The binder covers a patch of short helical stretches, a strand and loops on the PTS sugar transporter subunit IIB from Mediterraneibacter. It is a helical minibinder of 79 residues.

Target sequence: MQGRPVKILIACGSGIATSTLAAQGVREICEERGIEAVIQKSNMSEVMSKASQVDIVFTTNMYREELPVPLMSVTALITGIGEEAVKKKCGDLLEEVASKI

Starting binder: SMDEIIDILANAFLEALKKVDDPEERDMIGEEMISVIGTVTIRRLMAGGEDLTDDVVDKRFMDMIRKVGKKIKERMANN

In silico complex, binder last:
């Protein structure tokens, strides 16, 4: 039994609500993998302060800083370009995180 | 027309993607797609005298980015 829901932070650097599309994609992956998750959204300026409060961070920017939790870009879930590879990698990472909490 | 704009953007980003193999560089092109299409979305809404509320911008952006991405994927599959 998974102990508790995976806490996911989705961060976007644009002024457009790309976090909505990213959250949709991540939710679908969680549903397909049977992973219970809670998703919160933030802008990139909040990521450092919020990272310690979550289990994993997904961004729509390539990267920026080292975080105390796993970090992965999910830009492909928004554009659709290379989406299948990112879905697999994201799901595998989420399963790994879920097994450790 | 909107279809013509989508076609032009898809071709431009497809050509950019063809010039890079590195996954990190390809992800940067994805970020540029988001930025460019975000700008086009806002400018077209402004030109049409429409509201720039988050709901309107988000819906229009989502429609355009999905259509452009679909065309890129179709054309990549065709070589």
């Amino acid at each position: 039994m998974q102990g508790r829901p995976v806490k996911i932070l989705i961060a976007c650097g644009s002024g457009i609500a790309t976090s909505t599309l990213a959250a949709q994609g991540v939710r679908e992956i969680c549903e397909e993998r049977g992973i219970e998750a809670v998703i919160q959204k933030s802008n990139m300026s909040e990521v450092m302060s919020k990272a310690s409060q979550v289990d994993i961070v997904f961004t729509t920017n390539m990267y920026r800083e080292e975080l105390p939790v796993p970090l992965m870009s999910v830009t492909a879930l928004i554009t659709g370009i290379g989406e299948e590879a990112v879905k697999k990698k994201c799901g595998d990472l989420l399963e790994e995180v879920a097994s450790k909490i | 027309s909107m279809d013509e704009i989508i076609d032009i953007l898809a071709n431009a980003f497809l050509e950019a993607l063809k010039k890079v193999d590195d996954p990190e560089e390809r992800d940067m092109i994805g970020e540029e797609m988001i930025s460019v299409i975000g700008t086009v979305t806002i400018r077209r809404l402004m030109a049409g005298g429409e509201d720039l509320t988050d709901d309107v911008v988000d819906k229009r952006f989502m429609d355009m980015i999905r259509k452009v991405g679909k065309k890129i994927k179709e054309r990549m599959a065709n070589n």

On the target, the site takes in helical I16, A17, T18, T20, L21, T75, I78 and T79, strand residue S73, and loop residues T60, N61, M62, G80 and I81. Each round makes one replacement in the parent, the best design so far. All structures and outcomes come from comparing computer predictions, and none is measured.

## Round 1

Problem: What does I to F at position 34, in the binder's second helix, do?

Solution: The modelled interface deteriorates sharply. I34 rests against the target's I78 and T79, whereas the F34 variant cannot be placed reliably. The ring may be too bulky for this spot.

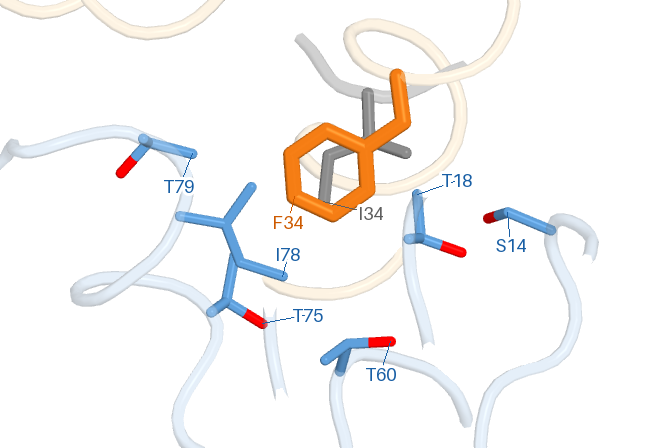
I to F at position 34 near target T18, I78 and T79, with the old side chain gray, the new one orange and the target blue. These views use one predicted model apiece and draw its polar contacts as dashes; only those that persist from model to model count as bonds in the text.

## Round 2

Problem: How does E to M at position 31, in the same helix, fare?

Solution: Computed binding goes far down. E31 lies against target N61 and M62 and hydrogen-bonds to the latter's backbone. With methionine no dependable pose emerges, suggesting that this loop needs a polar partner.

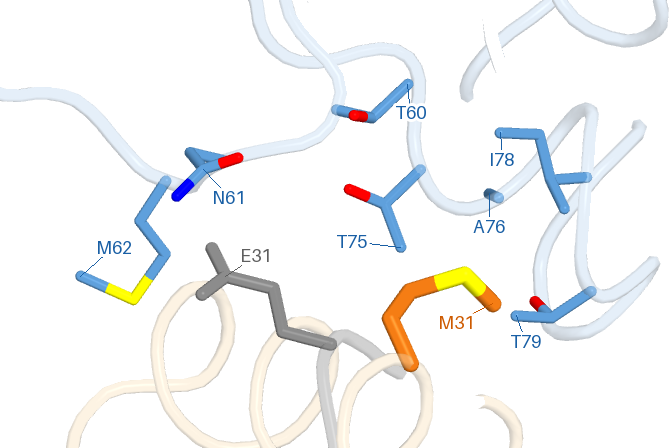
E to M at position 31, overlaid on the parent's pose, near target T60, N61 and M62.

## Round 3

Problem: What comes of V to I at position 57, in the third helix?

Solution: Predicted affinity is essentially unchanged, so the parent stays. Both side chains only graze target I16, and the extra carbon seems to find little to do.

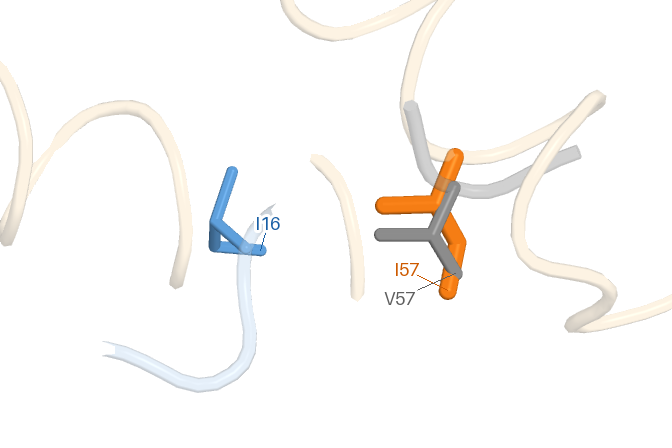
V to I at position 57 beside target I16.

## Round 4

Problem: What about I to L at position 72, further along that helix?

Solution: The variant falls far behind in the prediction. I72 leans on target I81, but leucine leaves the binder's placement uncertain. Since the two are isomers, shape probably matters here beyond hydrophobicity.

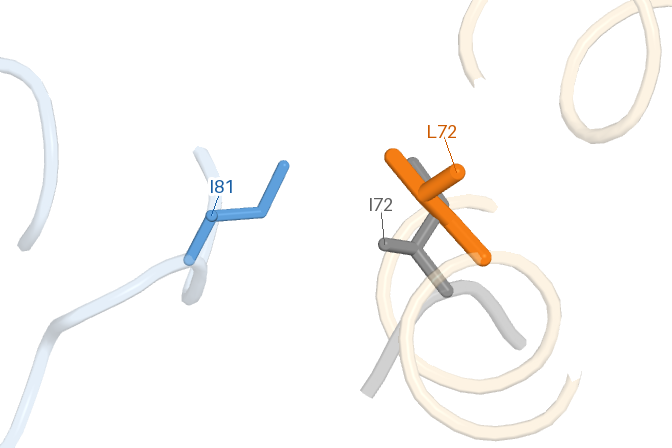
I to L at position 72 beside target I81.

## Round 5

Problem: How does M to L at position 62, in the binder's third helix, compare?

Solution: Computed binding holds level, and the parent is kept. Either residue covers target L21. Binder R66 and K73 gain hydrogen bonds to the backbone of target I78 and G80, respectively, without evident benefit.

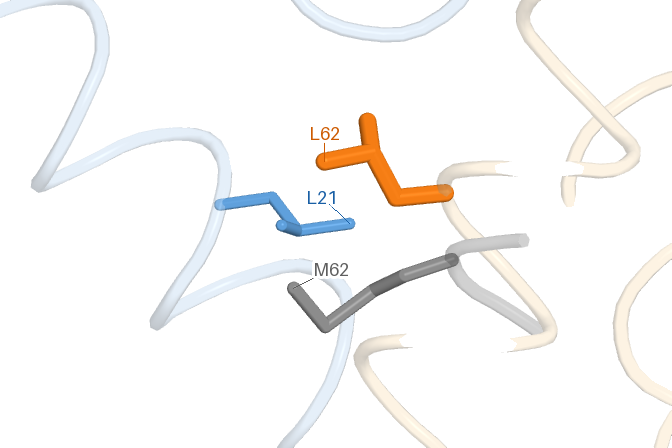
M to L at position 62 beside target L21.

## Round 6

Problem: What follows from I to R at position 72?

Solution: It underperforms in silico. Arginine trades packing on target I81 for a hydrogen bond to the backbone of target G80. Binder L17 picks up I81 while binder M33 loses it. The polar bond apparently cannot make up for isoleucine's fit.

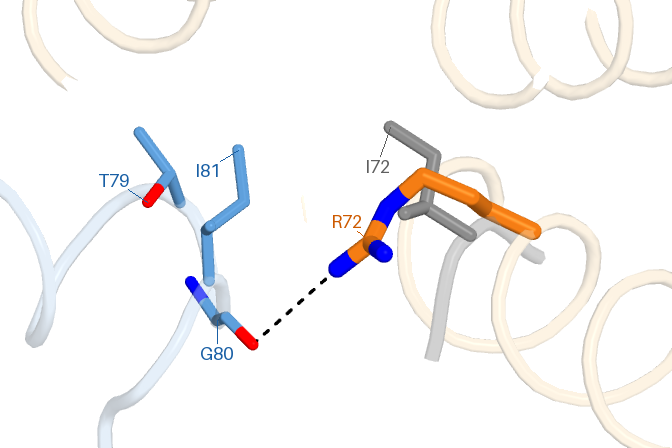
R replacing I at position 72, near target T79, G80 and I81.

## Round 7

Problem: What does D to V at position 58, in the third helix, do?

Solution: The modelled interface improves, and this becomes the parent. D58 touches target A17 and hydrogen-bonds to its backbone; valine gives up that bond but nestles against A17 and T20. Binder D54 gains target I16, and binder F61 shifts from target I16 and T18 to A17. A small hydrocarbon likely suits this largely nonpolar stretch better than a charge.

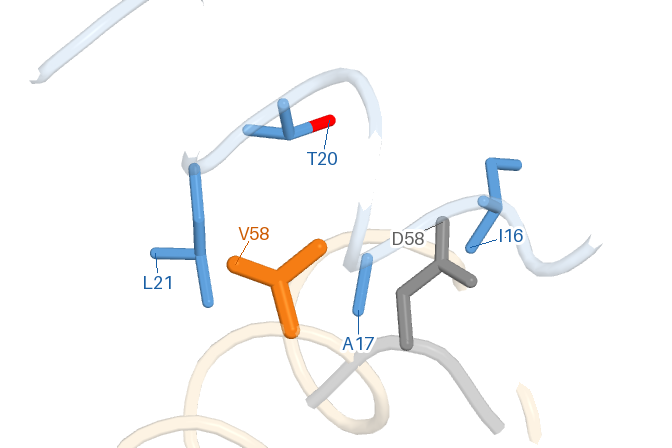
D to V at position 58 near target I16, A17, T20 and L21.

## Round 8

Problem: How does E to Q at position 31 turn out?

Solution: Predicted affinity is higher, and Q31 is carried forward. The side chain now lies against target T60 and N61 instead of N61 and M62, and the backbone hydrogen bond is absent from this model. Glutamine keeps glutamate's length and polarity, so shedding the charge may be what helps.

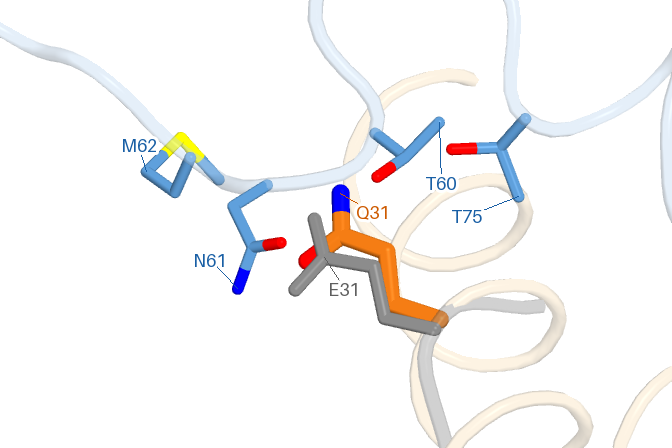
E to Q at position 31 near target T60, N61, M62 and T75.

## Round 9

Problem: What is the effect of M to R at position 33, in the second helix?

Solution: Computed binding drops steeply. M33 sits against target T79 and I81, while arginine keeps no lasting contact. Its large, charged tip is probably a poor match for their hydrocarbon surfaces.

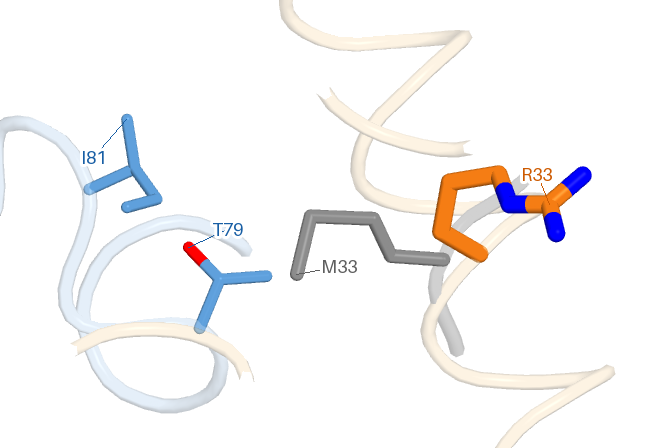
M to R at position 33 near target T79 and I81.

## Round 10

Problem: What about A to K at position 16, in the binder's first helix?

Solution: The variant comes out ahead in the prediction and becomes the parent. Neither residue holds a contact with the target, though binder V58 now reaches target I16. The effect may be indirect, and the contacts leave its cause unclear.

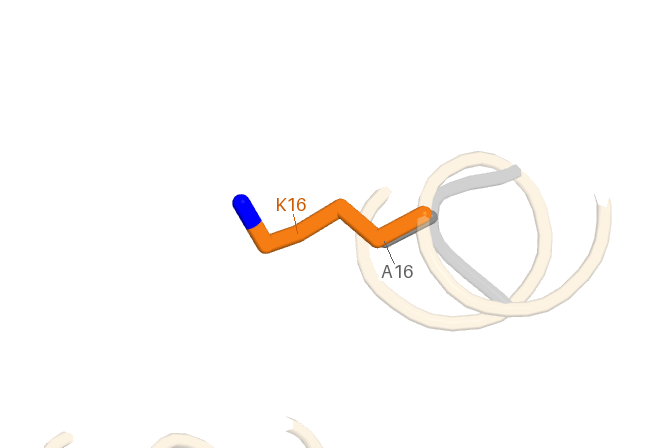
A to K at position 16, with no target residue close enough to show.

## Round 11

Problem: How does V to N at position 58 fare?

Solution: Predicted affinity is lower. Asparagine touches target A17 and restores the hydrogen bond to its backbone, but loses valine's contacts with I16 and T20. As with aspartate, that bond seems worth less than nonpolar packing.

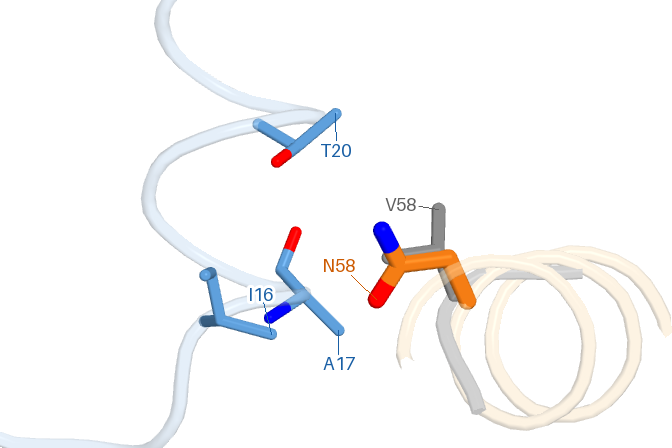
V to N at position 58 near target I16, A17 and T20.

## Round 12

Problem: What comes of R to P at position 66, in the third helix?

Solution: The modelled interface deteriorates badly. Neither residue engages the target steadily, yet binder I34, V58 and F61 lose target T18, T20 and L21, respectively. Proline lacks the backbone NH that a helix relies on and probably distorts this one.

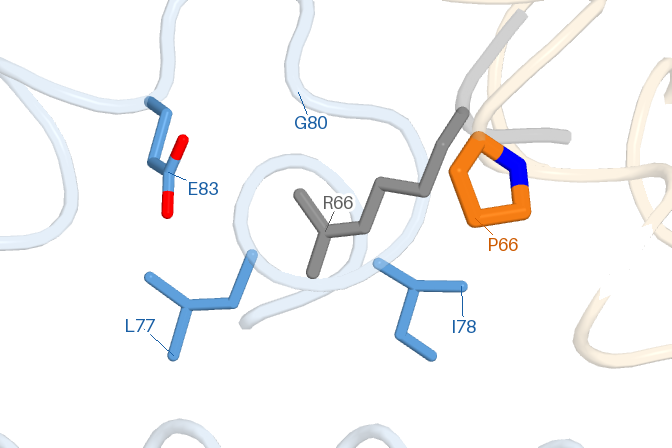
R to P at position 66 near target L77, I78, G80 and E83.

## Round 13

Problem: What does D to L at position 27, in the second helix, do?

Solution: It comes out behind in the prediction. D27 hydrogen-bonds to target S73, whereas leucine only rests against target M62, S73 and T75. The broader contact apparently does not repay the lost bond.

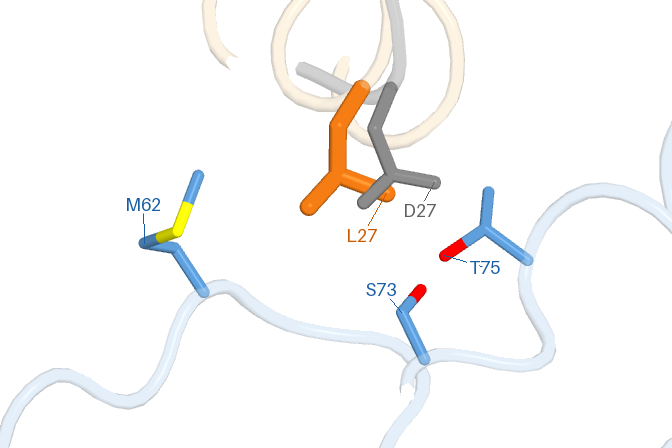
D to L at position 27 near target M62, S73 and T75.

## Round 14

Problem: How does M to L at position 33 compare?

Solution: The two perform about equally in silico, and M33 stays. Leucine merely brushes target T79 and I81, so lighter contact seems tolerable from a nonpolar residue of similar size.

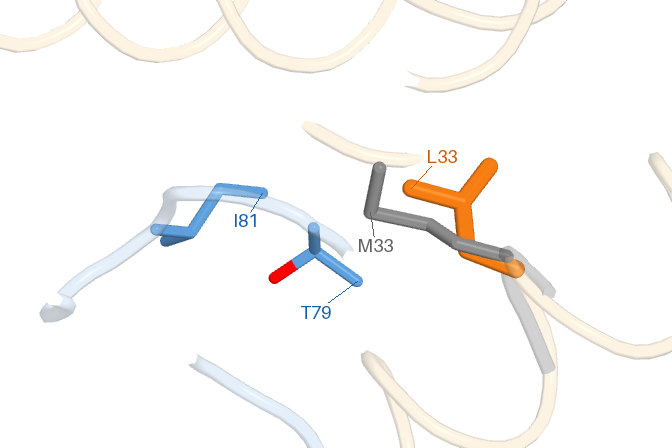
M to L at position 33 near target T79 and I81.

## Round 15

Problem: What follows from M to F at position 33?

Solution: Predicted affinity is much lower. The ring still meets target T79 and I81, but neighbouring binder I34 loses target T18. A rigid, bulky side chain may push the helix out of place.

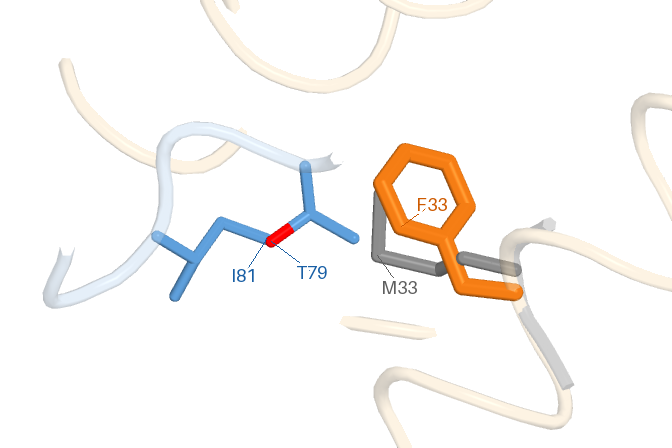
M to F at position 33 near target T79 and I81.

## Round 16

Problem: How does D to T at position 27 turn out?

Solution: Computed binding goes down. Threonine touches target M62 but, despite its hydroxyl, makes no hydrogen bond to S73, and binder I34 loses target T18. As with leucine, the missing bond is a plausible cause.

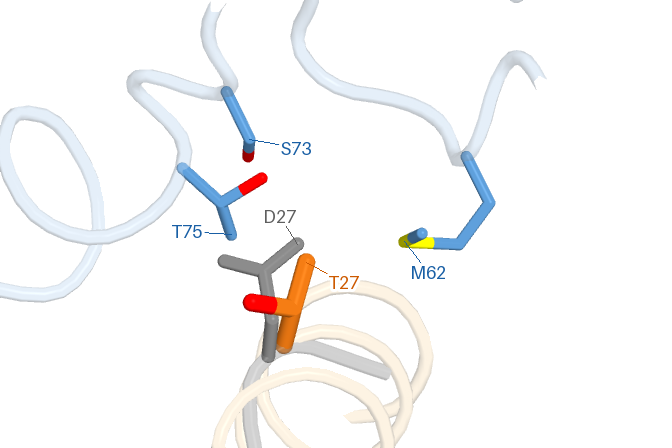
D to T at position 27 near target M62, S73 and T75.

## Round 17

Problem: What is the effect of I to F at position 72?

Solution: The variant underperforms heavily in silico. The ring keeps contact with target I81, and binder K73 gains a salt bridge to target E83. However, binder I34, D54 and V58 lose target T18, I16 and T20, respectively. A misfit here may shift the binder and loosen the far end of the site.

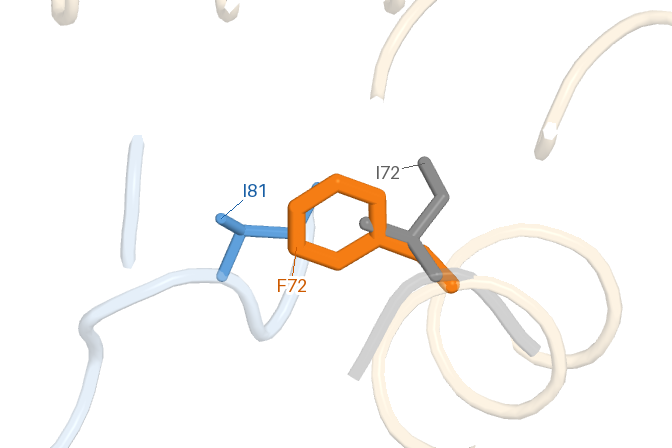
I to F at position 72 beside target I81.

## Round 18

Problem: What about G to S at position 69, in the third helix?

Solution: The prediction is roughly a tie, so G69 stays. Glycine skims target T79 and I81, while serine hydrogen-bonds to the T79 backbone. Binder L17 loses target I81, which may offset the gain.

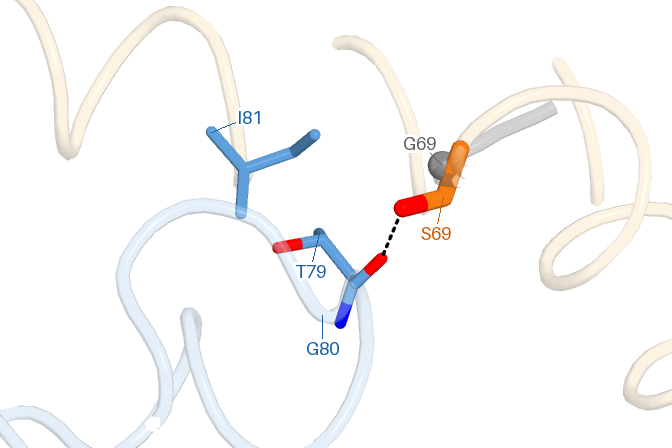
G to S at position 69 near target T79, G80 and I81.

## Round 19

Problem: How does L to E at position 17, in the binder's first helix, fare?

Solution: The modelled interface deteriorates. L17 presses against target I81, which glutamate scarcely reaches. A carboxylate is presumably a poor neighbour for that hydrophobic side chain.

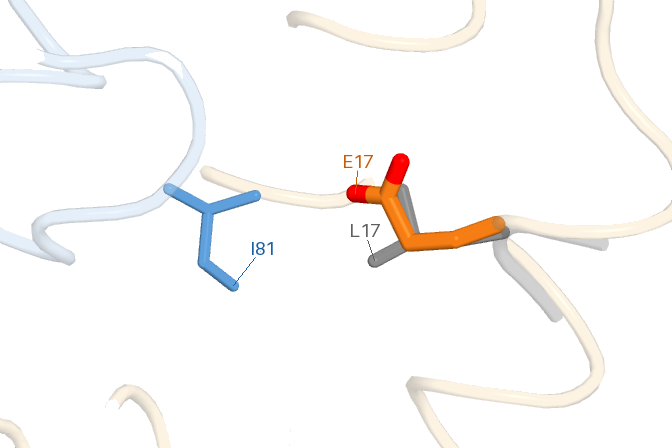
L to E at position 17 beside target I81.

## The resulting design

The best design is the parent from round 10, which comes out far ahead of the start in the prediction. It carries A to K at position 16, E to Q at position 31 and D to V at position 58.

Final binder: SMDEIIDILANAFLEKLKKVDDPEERDMIGQEMISVIGTVTIRRLMAGGEDLTDDVVVKRFMDMIRKVGKKIKERMANN

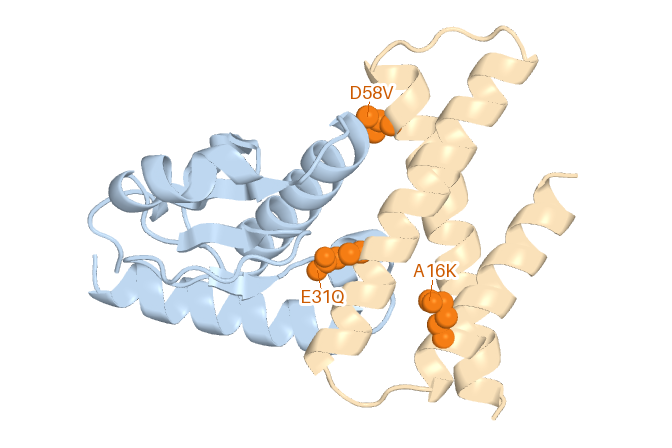
The whole final complex, with the target pale blue, the binder pale orange and side chains that differ from the start as orange spheres.

## What the target wants

The predictions favor closely fitting aliphatic side chains over target I78, T79 and I81. On the binder, that means isoleucine at 34 and 72, leucine at 17, and methionine or leucine at 33. At the other end, they favor valine at 58 against target I16, A17 and T20, and methionine or leucine at 62 against target L21. Binder F61 also covers this area, though it is never varied.

Along the target's strand and the T60 to M62 loop, the predictions favor polar partners. Binder D27 hydrogen-bonds to target S73, and in the confidently modelled final complex neutral Q31 lies against target T60, N61 and T75 and hydrogen-bonds to the M62 backbone. Lysine at binder position 16 is also favored, without a direct contact.

The binder changes to avoid, by these predictions, are phenylalanine at 33, 34 or 72, leucine at 72, charges at 17, 33 or 72, and proline at 66. So are aspartate or asparagine at 58, methionine at 31, and any of the tested alternatives to D27.